# Substitutions in a minibinder against a Bacillales DeoR/GlpR family DNA-binding transcription regulator

Target sequence: MLPRLTKEVSGYKERLILESSGKQEIGQIAADLVKDGDYVIFDASTTVHFAAQCLEAEDVTVVTNAIDVASVLADNENVTVHLLGGTLNGKHRFLFGAATLQKLSEYQVDKLFLGACGITADGISYPYEEDGAVKREMIRHADQVIVLADSTKFGKRLFHRISGLESIDMVITDKKPDEAMTQVLSDYDIKVIIAK

Starting binder: MSERERIIIILRLLLAALLRALRRLDEADAAEEEEEEEEEDDDDDDDDDDSEEDEWERRFARYRRRRRRKIMRKKLRFMMSQIERLIEALQ

In silico complex, binder last:
Amino acid sequence: MLPRLTKEVSGYKERLILESSGKQEIGQIAADLVKDGDYVIFDASTTVHFAAQCLEAEDVTVVTNAIDVASVLADNENVTVHLLGGTLNGKHRFLFGAATLQKLSEYQVDKLFLGACGITADGISYPYEEDGAVKREMIRHADQVIVLADSTKFGKRLFHRISGLESIDMVITDKKPDEAMTQVLSDYDIKVIIAK
Amino acid sequence: MSERERIIIILRLLLAALLRALRRLDEADAAEEEEEEEEEDDDDDDDDDDSEEDEWERRFARYRRRRRRKIMRKKLRFMMSQIERLIEALQ
Repeated sequence: MLPRLTKEVSGYKERLILESSGKQEIGQIAADLVKDGDYVIFDASTTVHFAAQCLEAEDVTVVTNAIDVASVLADNENVTVHLLGGTLNGKHRFLFGAATLQKLSEYQVDKLFLGACGITADGISYPYEEDGAVKREMIRHADQVIVLADSTKFGKRLFHRISGLESIDMVITDKKPDEAMTQVLSDYDIKVIIAK
Repeated sequence: MSERERIIIILRLLLAALLRALRRLDEADAAEEEEEEEEEDDDDDDDDDDSEEDEWERRFARYRRRRRRKIMRKKLRFMMSQIERLIEALQ
């Protein structure tokens, strides 16, 4: 039986409140993975937002299309921020468009911290084409793809599938996925970290 | 020979083919790594500023090829895991 298609998600401000405790725990573990001197991409995601808040590594370069991630990091003297330009989606607070994709293609980074809207055995998916296009390009330019996803994202499929699981190296989540999902992740050699 | 036994033999032949594909990916990685080492030894002869941009493009292309092979390796390992479970279930 195919997973049910989820057509829309709530706005960014609402998502910051939903499951915030789990997102904070996931964000802390993600921030701890960033080493001094790393080049990273921080995705436009409320879970990645919490990772940005927890970032303590020094001499880090962050590429992002997320205006709130950039705002959080603007006060961090240890971080240089490259804010990708483009057109702003006000509800979901990400920058997108042809200029965004072109500038992003000029980077190669050590780590991508990627938010999730839906994860199934068939891959990762998002509700909006323009958001998905930027995320697909981010995946192409990172040595290590780290997905930050609270447990509510497993079993959901949204309209725009942007990648299969073969492109993912690590998933950080707040609860262990069910046995079937755990097996699929293991079969793709994806490291799973459970934030407690 | 039973139908079950025939199927297992075919599945084992597929596993062997997937193993050969994995070895080819490993060989490509090793060959590219050896090429990279040779280029580093030669770079000391050239202090032209234009060569910095060309070096960056070669490094960028090399990283993308390694990433592509990494993804293919994950796909092959996944397929092998599925085949191994099928064989186990048929035994």

All structures and binding effects reported here were computed, not measured.

## R64A+R77Q+F78W+R85Q

The R64A+R77Q+F78W+R85Q mutant was predicted to bind far more weakly than its parent, the starting binder, and yielded no reliable complex. The substitutions in helix 2 removed a like-charge pairing with target Arg140, but also the salt bridges from binder Arg77 and Arg85 to target Asp189 and Asp187. Tryptophan may also have been too bulky where binder Phe78 had rested on target Asp187 and Tyr188.

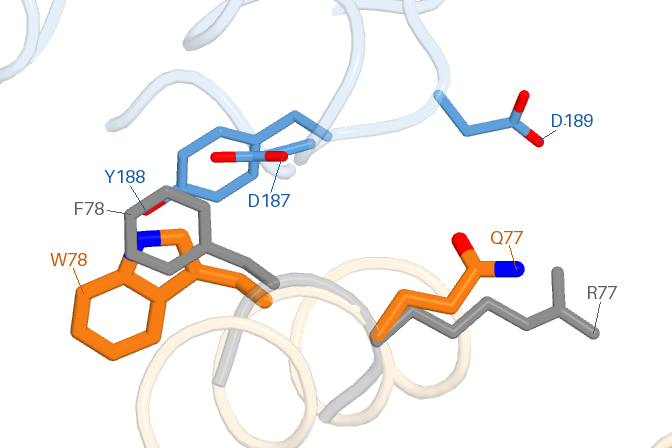
F78W and R77Q near target Asp187, Tyr188 and Asp189, with old side chains gray, new ones orange and target residues blue. These views use one predicted model apiece and draw its polar contacts as dashes; the text counts only contacts that most of the models share.

## D43A+Y63R+R64Q

Given D43A+Y63R+R64Q, predicted binding rose, and this mutant became the parent. In helix 2, Arg63 kept the tyrosine's packing against target Gln108 and added salt bridges to target Asp110 and Asp143. Binder Gln64 replaced a positive charge near target Arg140 with hydrogen bonds to that residue's backbone and to target Gln108. Better charge matching probably explained the gain, since binder loop position 43 made no lasting contact.

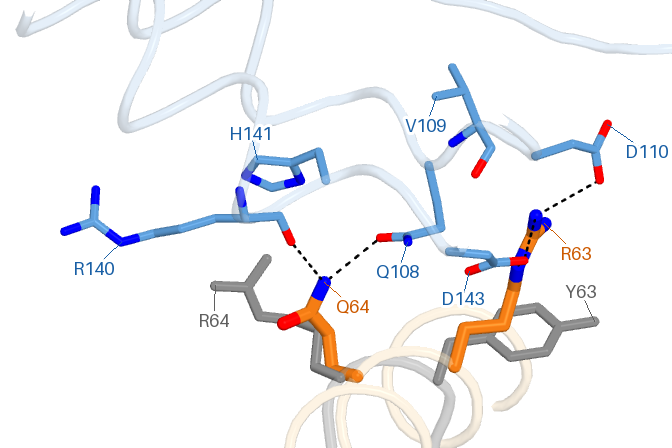
Y63R and R64Q near target Gln108, Asp110, Arg140 and Asp143.

## L19A+R67H+I71V+L86M

Checked in silico, L19A+R67H+I71V+L86M looked like a downgrade. Arg67, in helix 2, had packed against target Ile139 and Arg140 and hydrogen-bonded to the Ile139 backbone. The shorter histidine only grazed target Ile139 and Ala142, and binder Gln64 lost its bond to target Gln108. Binder Val71 still packed against target Glu166, and positions 19 and 86 lay off the interface, making R67H the likeliest cause.

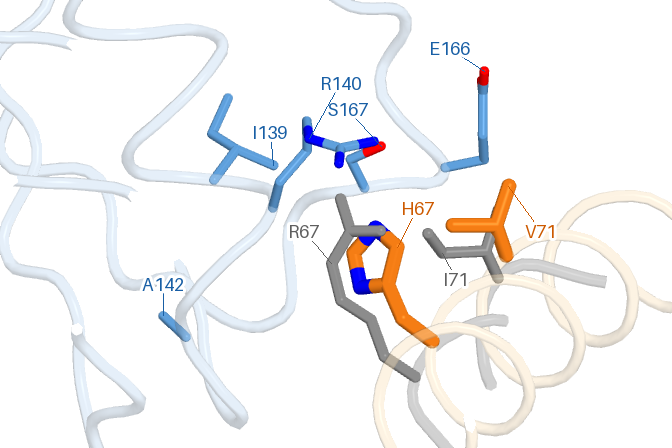
R67H and I71V near target Ile139, Arg140, Ala142 and Glu166.

## L14I+I71V+K75S

Predicted binding strength for L14I+I71V+K75S seemed level with that of the parent, which was retained. Binder Val71 preserved the packing on target Glu166, whereas Ser75 scarcely reached it, and Ile14 in helix 1 made no lasting contact. Binder Arg67 gained contacts with target Asp143 while binder Lys74 lost its packing on target Tyr188, changes that may have offset each other.

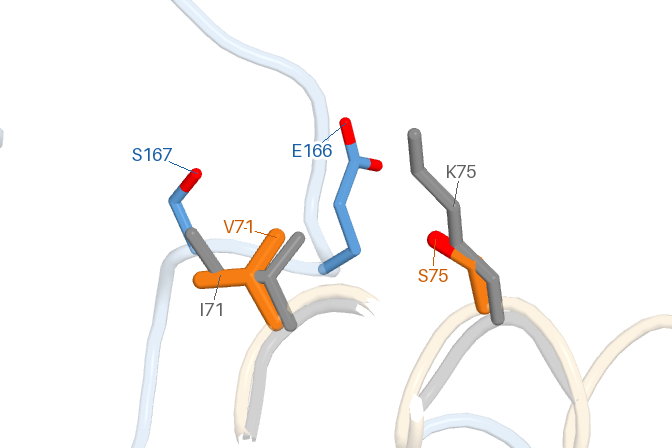
I71V and K75S near target Glu166 and Ser167.

## A17I+D49E+Q64A+R67K

After A17I+D49E+Q64A+R67K, modelled affinity remained at parity, and the parent was kept. Binder Lys67, long and positive like arginine, hydrogen-bonded to the backbone of target Ile139 and Ala142 and packed against target Arg140. Binder positions 17 and 49 did not engage the target. Ala64 lacked the glutamine's hydrogen bonds, and binder Lys74 lost a salt bridge to target Asp169; the contacts did not make clear why these losses cost so little.

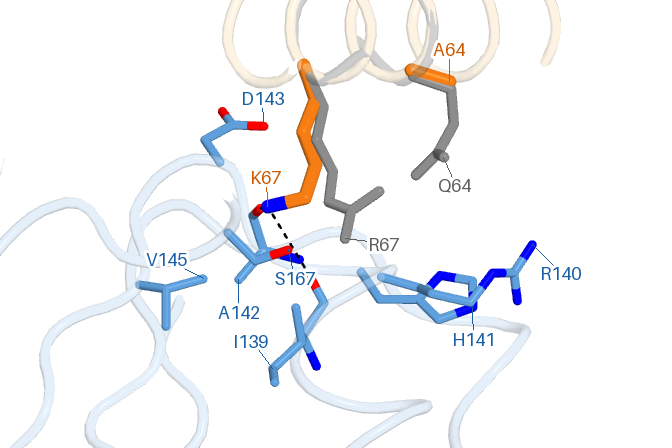
R67K and Q64A near target Ile139, Arg140, His141 and Ala142.

## R67H+R68D+K75S

With R67H+R68D+K75S, the binder was expected to hold the target less avidly. His67 again gave up the backbone hydrogen bond to target Ile139, Ser75 hardly met target Glu166, and position 68 made no lasting contact. Binder Arg63 and Gln64 also lost their bonds to target Asp110 and Gln108, respectively. Because K75S had appeared in a neutral mutant, suspicion returned to the histidine, although Asp68 also added negative charge near an acidic surface.

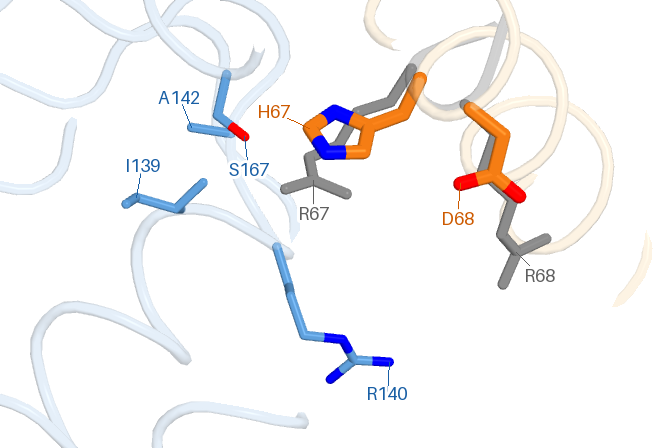
R67H and R68D near target Ile139, Arg140 and Ala142.

## R67E+K75V+S81D

The R67E+K75V+S81D mutant was predicted to bind much more weakly than the parent, and its position on the target was uncertain. Glu67 reversed the charge of a side chain that had bonded to the target backbone at Ile139. Val75 removed a lysine beside target Glu166, and Asp81 introduced an acid where serine had packed against target Asp187. Charge repulsion was a plausible cause.

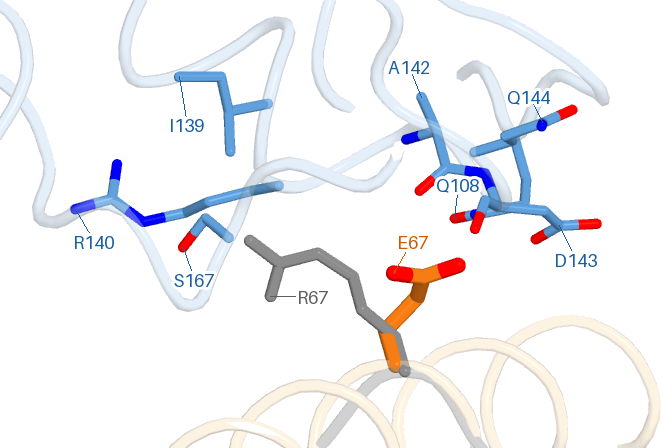
R67E, overlaid on the parent complex, near target Ile139, Arg140 and Asp143.

## D49E+I71V+R77L+S81A

Computed binding rose with D49E+I71V+R77L+S81A, and this mutant became the parent. Binder Arg77, which by then only brushed target Asp187, gave way to a leucine that packed against target Asp189. Binder Ala81 and Val71 kept the packing on target Asp187 and Glu166, although binder Lys74 lost a backbone hydrogen bond to target Ile168.

D49E, off the interface, and I71V had both occurred in neutral mutants, pointing tentatively to R77L or S81A. Leucine may have fitted more closely, and alanine favors helix formation more than serine does.

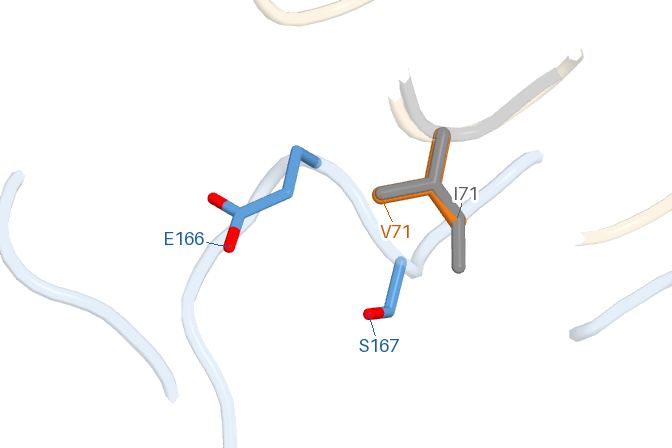
I71V near target Glu166 and Ser167.

## A43D+R63Y+V71I

In silico, the reversions A43D+R63Y+V71I looked like a step down. Binder Tyr63 packed against target Gln108 but could not form salt bridges with target Asp110 and Asp143, and binder Gln64 lost its bond to Gln108. Binder Ile71 still met target Glu166, and Asp43 made no lasting contact. Renewed contacts between binder Arg67 and target Ile139 apparently failed to compensate, supporting a role for the charge at position 63.

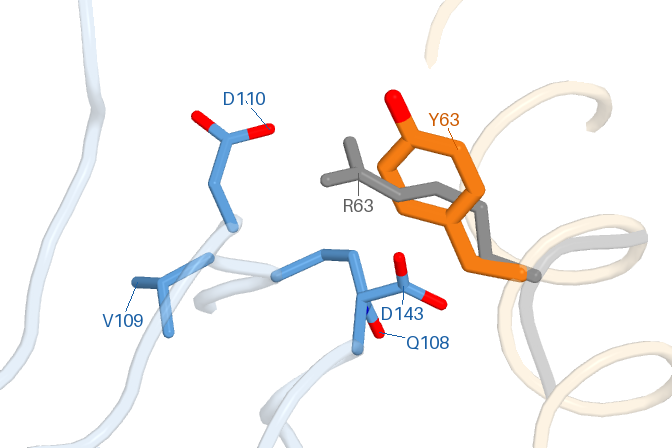
R63Y near target Gln108, Asp110 and Asp143.

## A21R+D44A+S51A

Binding strength for A21R+D44A+S51A was computed to be about that of the parent, which stayed in place. The positions lay in helix 1, the loop and helix 2, respectively, and none engaged the target before or after substitution. That probably explained why a more positive net charge made little difference.

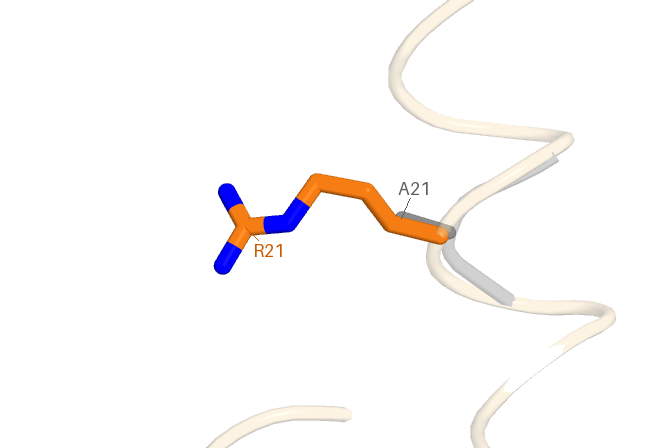
A21R, with no target residue close enough to be drawn.

## Q64H+R67D+K74F

After Q64H+R67D+K74F, the binder showed a large loss in predicted affinity, with no dependable binding mode. In the parent, Lys74 packed against target Glu166, Asp169 and Tyr188 and hydrogen-bonded to the backbone of target Tyr188 and Asp189. A phenylalanine side chain could supply neither those bonds nor the charge. The mutant also replaced the hydrogen-bonding Gln64 and put an acid at position 67, where arginine now only skimmed the target, so no single cause was established.

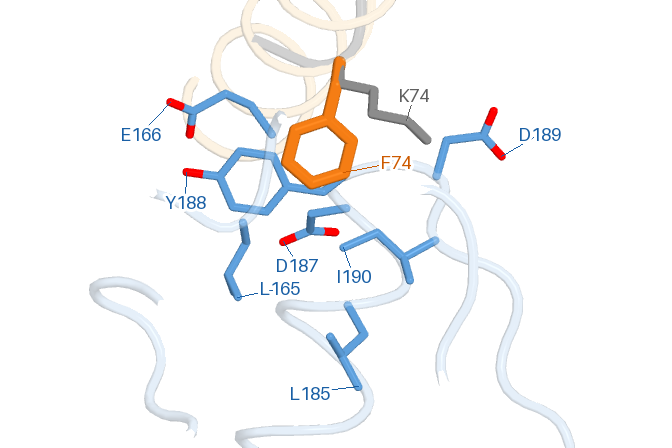
K74F, overlaid on the parent complex, near target Glu166, Tyr188 and Asp189.

## R63N+R67Q+L77K+R85H

With R63N+R67Q+L77K+R85H, the modelled binder held the target less tightly. Binder Asn63 lost the salt bridges to target Asp110 and Asp143, and His85 kept only a hydrogen bond to target Asp187 in place of a salt bridge. Binder Phe60 and Gln64 both lost contacts with target Gln108. These losses apparently outweighed a new salt bridge from binder Lys77 to target Asp189 and a hydrogen bond from binder Gln67 to the backbone of target Ala142.

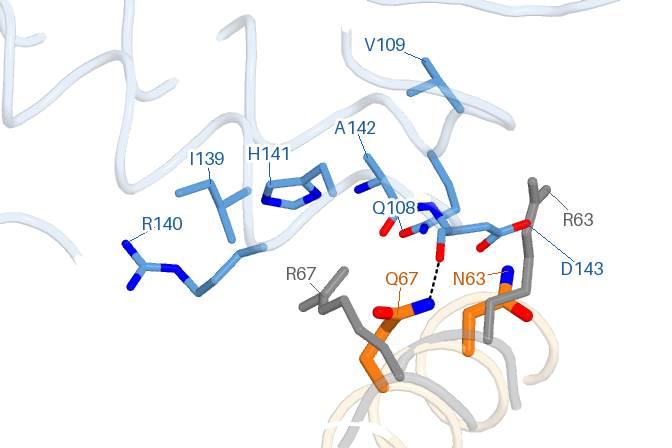
R67Q and R63N near target Gln108, Ala142 and Asp143.

## F60A+V71T+K74D+L77A

The F60A+V71T+K74D+L77A mutant was expected to bind far more weakly than the parent and could not be placed reliably. The alanines removed side chains that had packed against target Gln108 and His141 (Phe60) and Asp189 (Leu77), while Thr71 made the contact site for target Glu166 more polar. Binder Asp74 would have brought a negative charge among target acids and backbone carbonyls, a likely but unisolated contributor.

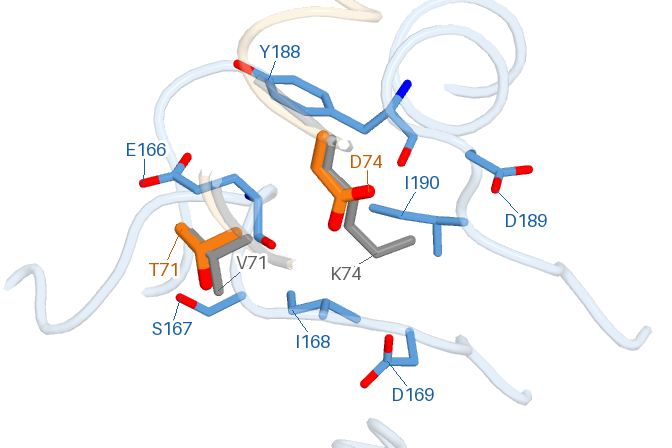
K74D and V71T, overlaid on the parent complex, near target Glu166, Asp169 and Asp189.

## R67K+V71I+F78H

Given R67K+V71I+F78H, predicted binding dropped sharply, and no trustworthy complex emerged. Lys67 and Ile71 had each been accommodated in earlier complexes, leaving F78H as the main suspect. Binder Phe78 had packed against target Asp187 and Tyr188 and formed a backbone-to-backbone hydrogen bond with Asp187. The smaller, more polar histidine ring may have been unable to sustain that packing.

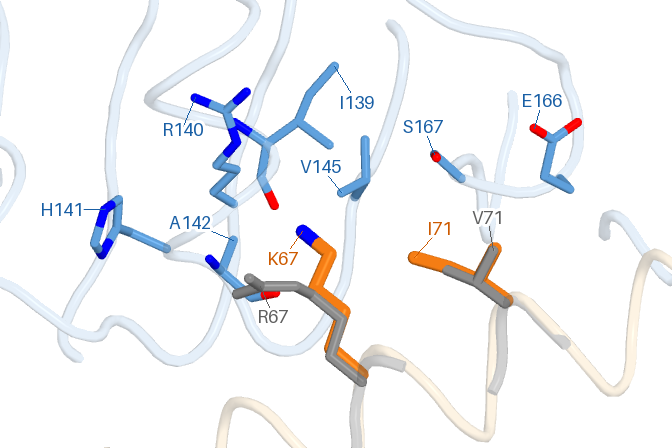
R67K and V71I, overlaid on the parent complex, near target Ile139, Arg140 and Glu166.

## F60V+R63F+A81Y+R85S

Evaluated in silico, F60V+R63F+A81Y+R85S looked like a severe downgrade, with no well-defined complex. Both ends of the binding surface were altered. At one, Val60 offered less bulk to target Gln108 and His141, and Phe63 had no charge for target Asp110 and Asp143. At the other, Ser85 could not form the salt bridge to target Asp187, and Tyr81 may have crowded the same residue.

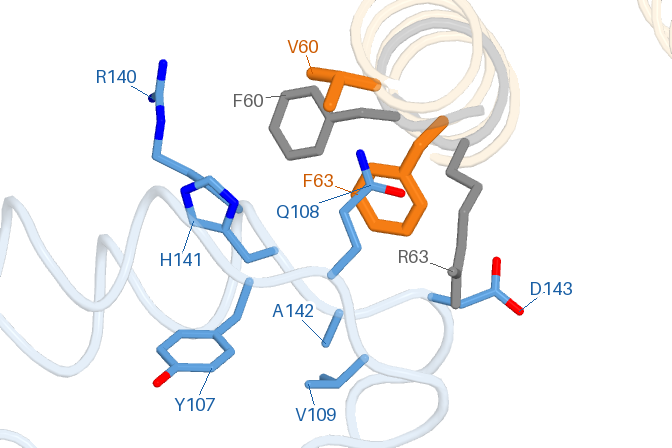
R63F and F60V near target Gln108, His141 and Asp143.

## F60L+K70E+K74D

Predicted binding strength for F60L+K70E+K74D fell far below that of the parent, and the binder adopted a different pose. Binder Lys70 had formed a salt bridge with target Asp169 and a hydrogen bond to the backbone of target Asp143; Glu70 made no lasting contact. Binder Asp74 paired with target Arg140, while Leu60 packed against target Gln144 and Asp169 instead of Gln108 and His141. The charge reversals probably drove the helix from its original position.

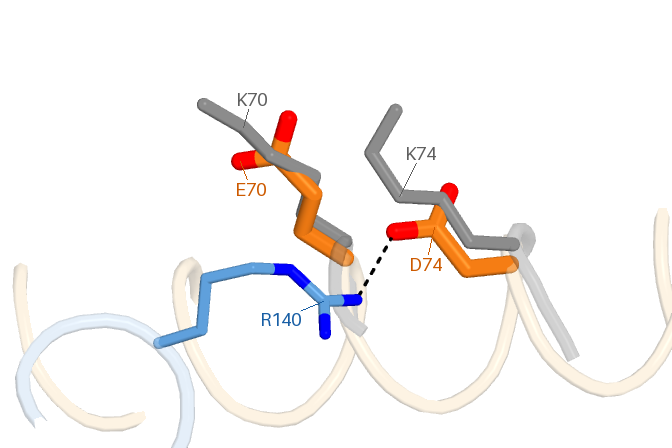
K74D and K70E near target Arg140, with parent and mutant superimposed.

## Selected design

The best design carried D43A+Y63R+R64Q together with D49E+I71V+R77L+S81A. It was predicted to bind far better than the starting binder, through a confidently modelled interface on helix 2.

Final binder: MSERERIIIILRLLLAALLRALRRLDEADAAEEEEEEEEEDDADDDDDEDSEEDEWERRFARRQRRRRRKVMRKKLLFMMAQIERLIEALQ

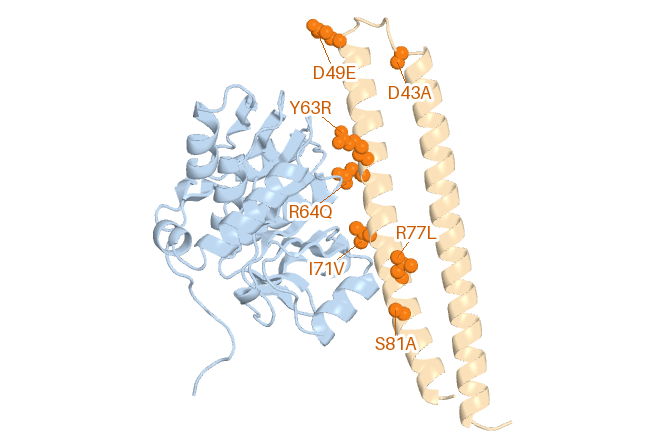
The whole final complex, with the target pale blue, the binder pale orange and side chains that differ from the start as orange spheres.

## Preferences of the target

The predictions favored a helix presenting long, positive side chains to a largely acidic surface: Arg63 to target Asp110 and Asp143, Lys70 to Asp169, Lys74 to the backbone at Tyr188 and Asp189, and Arg85 to Asp187. Beside target Arg140 they favored a neutral residue at binder position 64, where glutamine formed hydrogen bonds but alanine appeared tolerable. Binder Gln82 supplied a further hydrogen bond to target Asp187.

The preferred packing came from binder Phe60 on target Gln108 and His141, Phe78 on Asp187 and Tyr188, Leu77 on Asp189, a small Ala81 on Asp187, and valine or isoleucine at position 71 on Glu166. Binder position 67 accepted arginine or, in an earlier parent, lysine, and position 75 tolerated serine in place of lysine.

The predictions argued against acids at binder positions 67, 70, 74 and 81, histidine at 67, bulk at 81, and replacement of Phe60, Arg63, Lys74, Phe78 or Arg85. Because every mutant combined several substitutions, these preferences for individual positions remained inferences.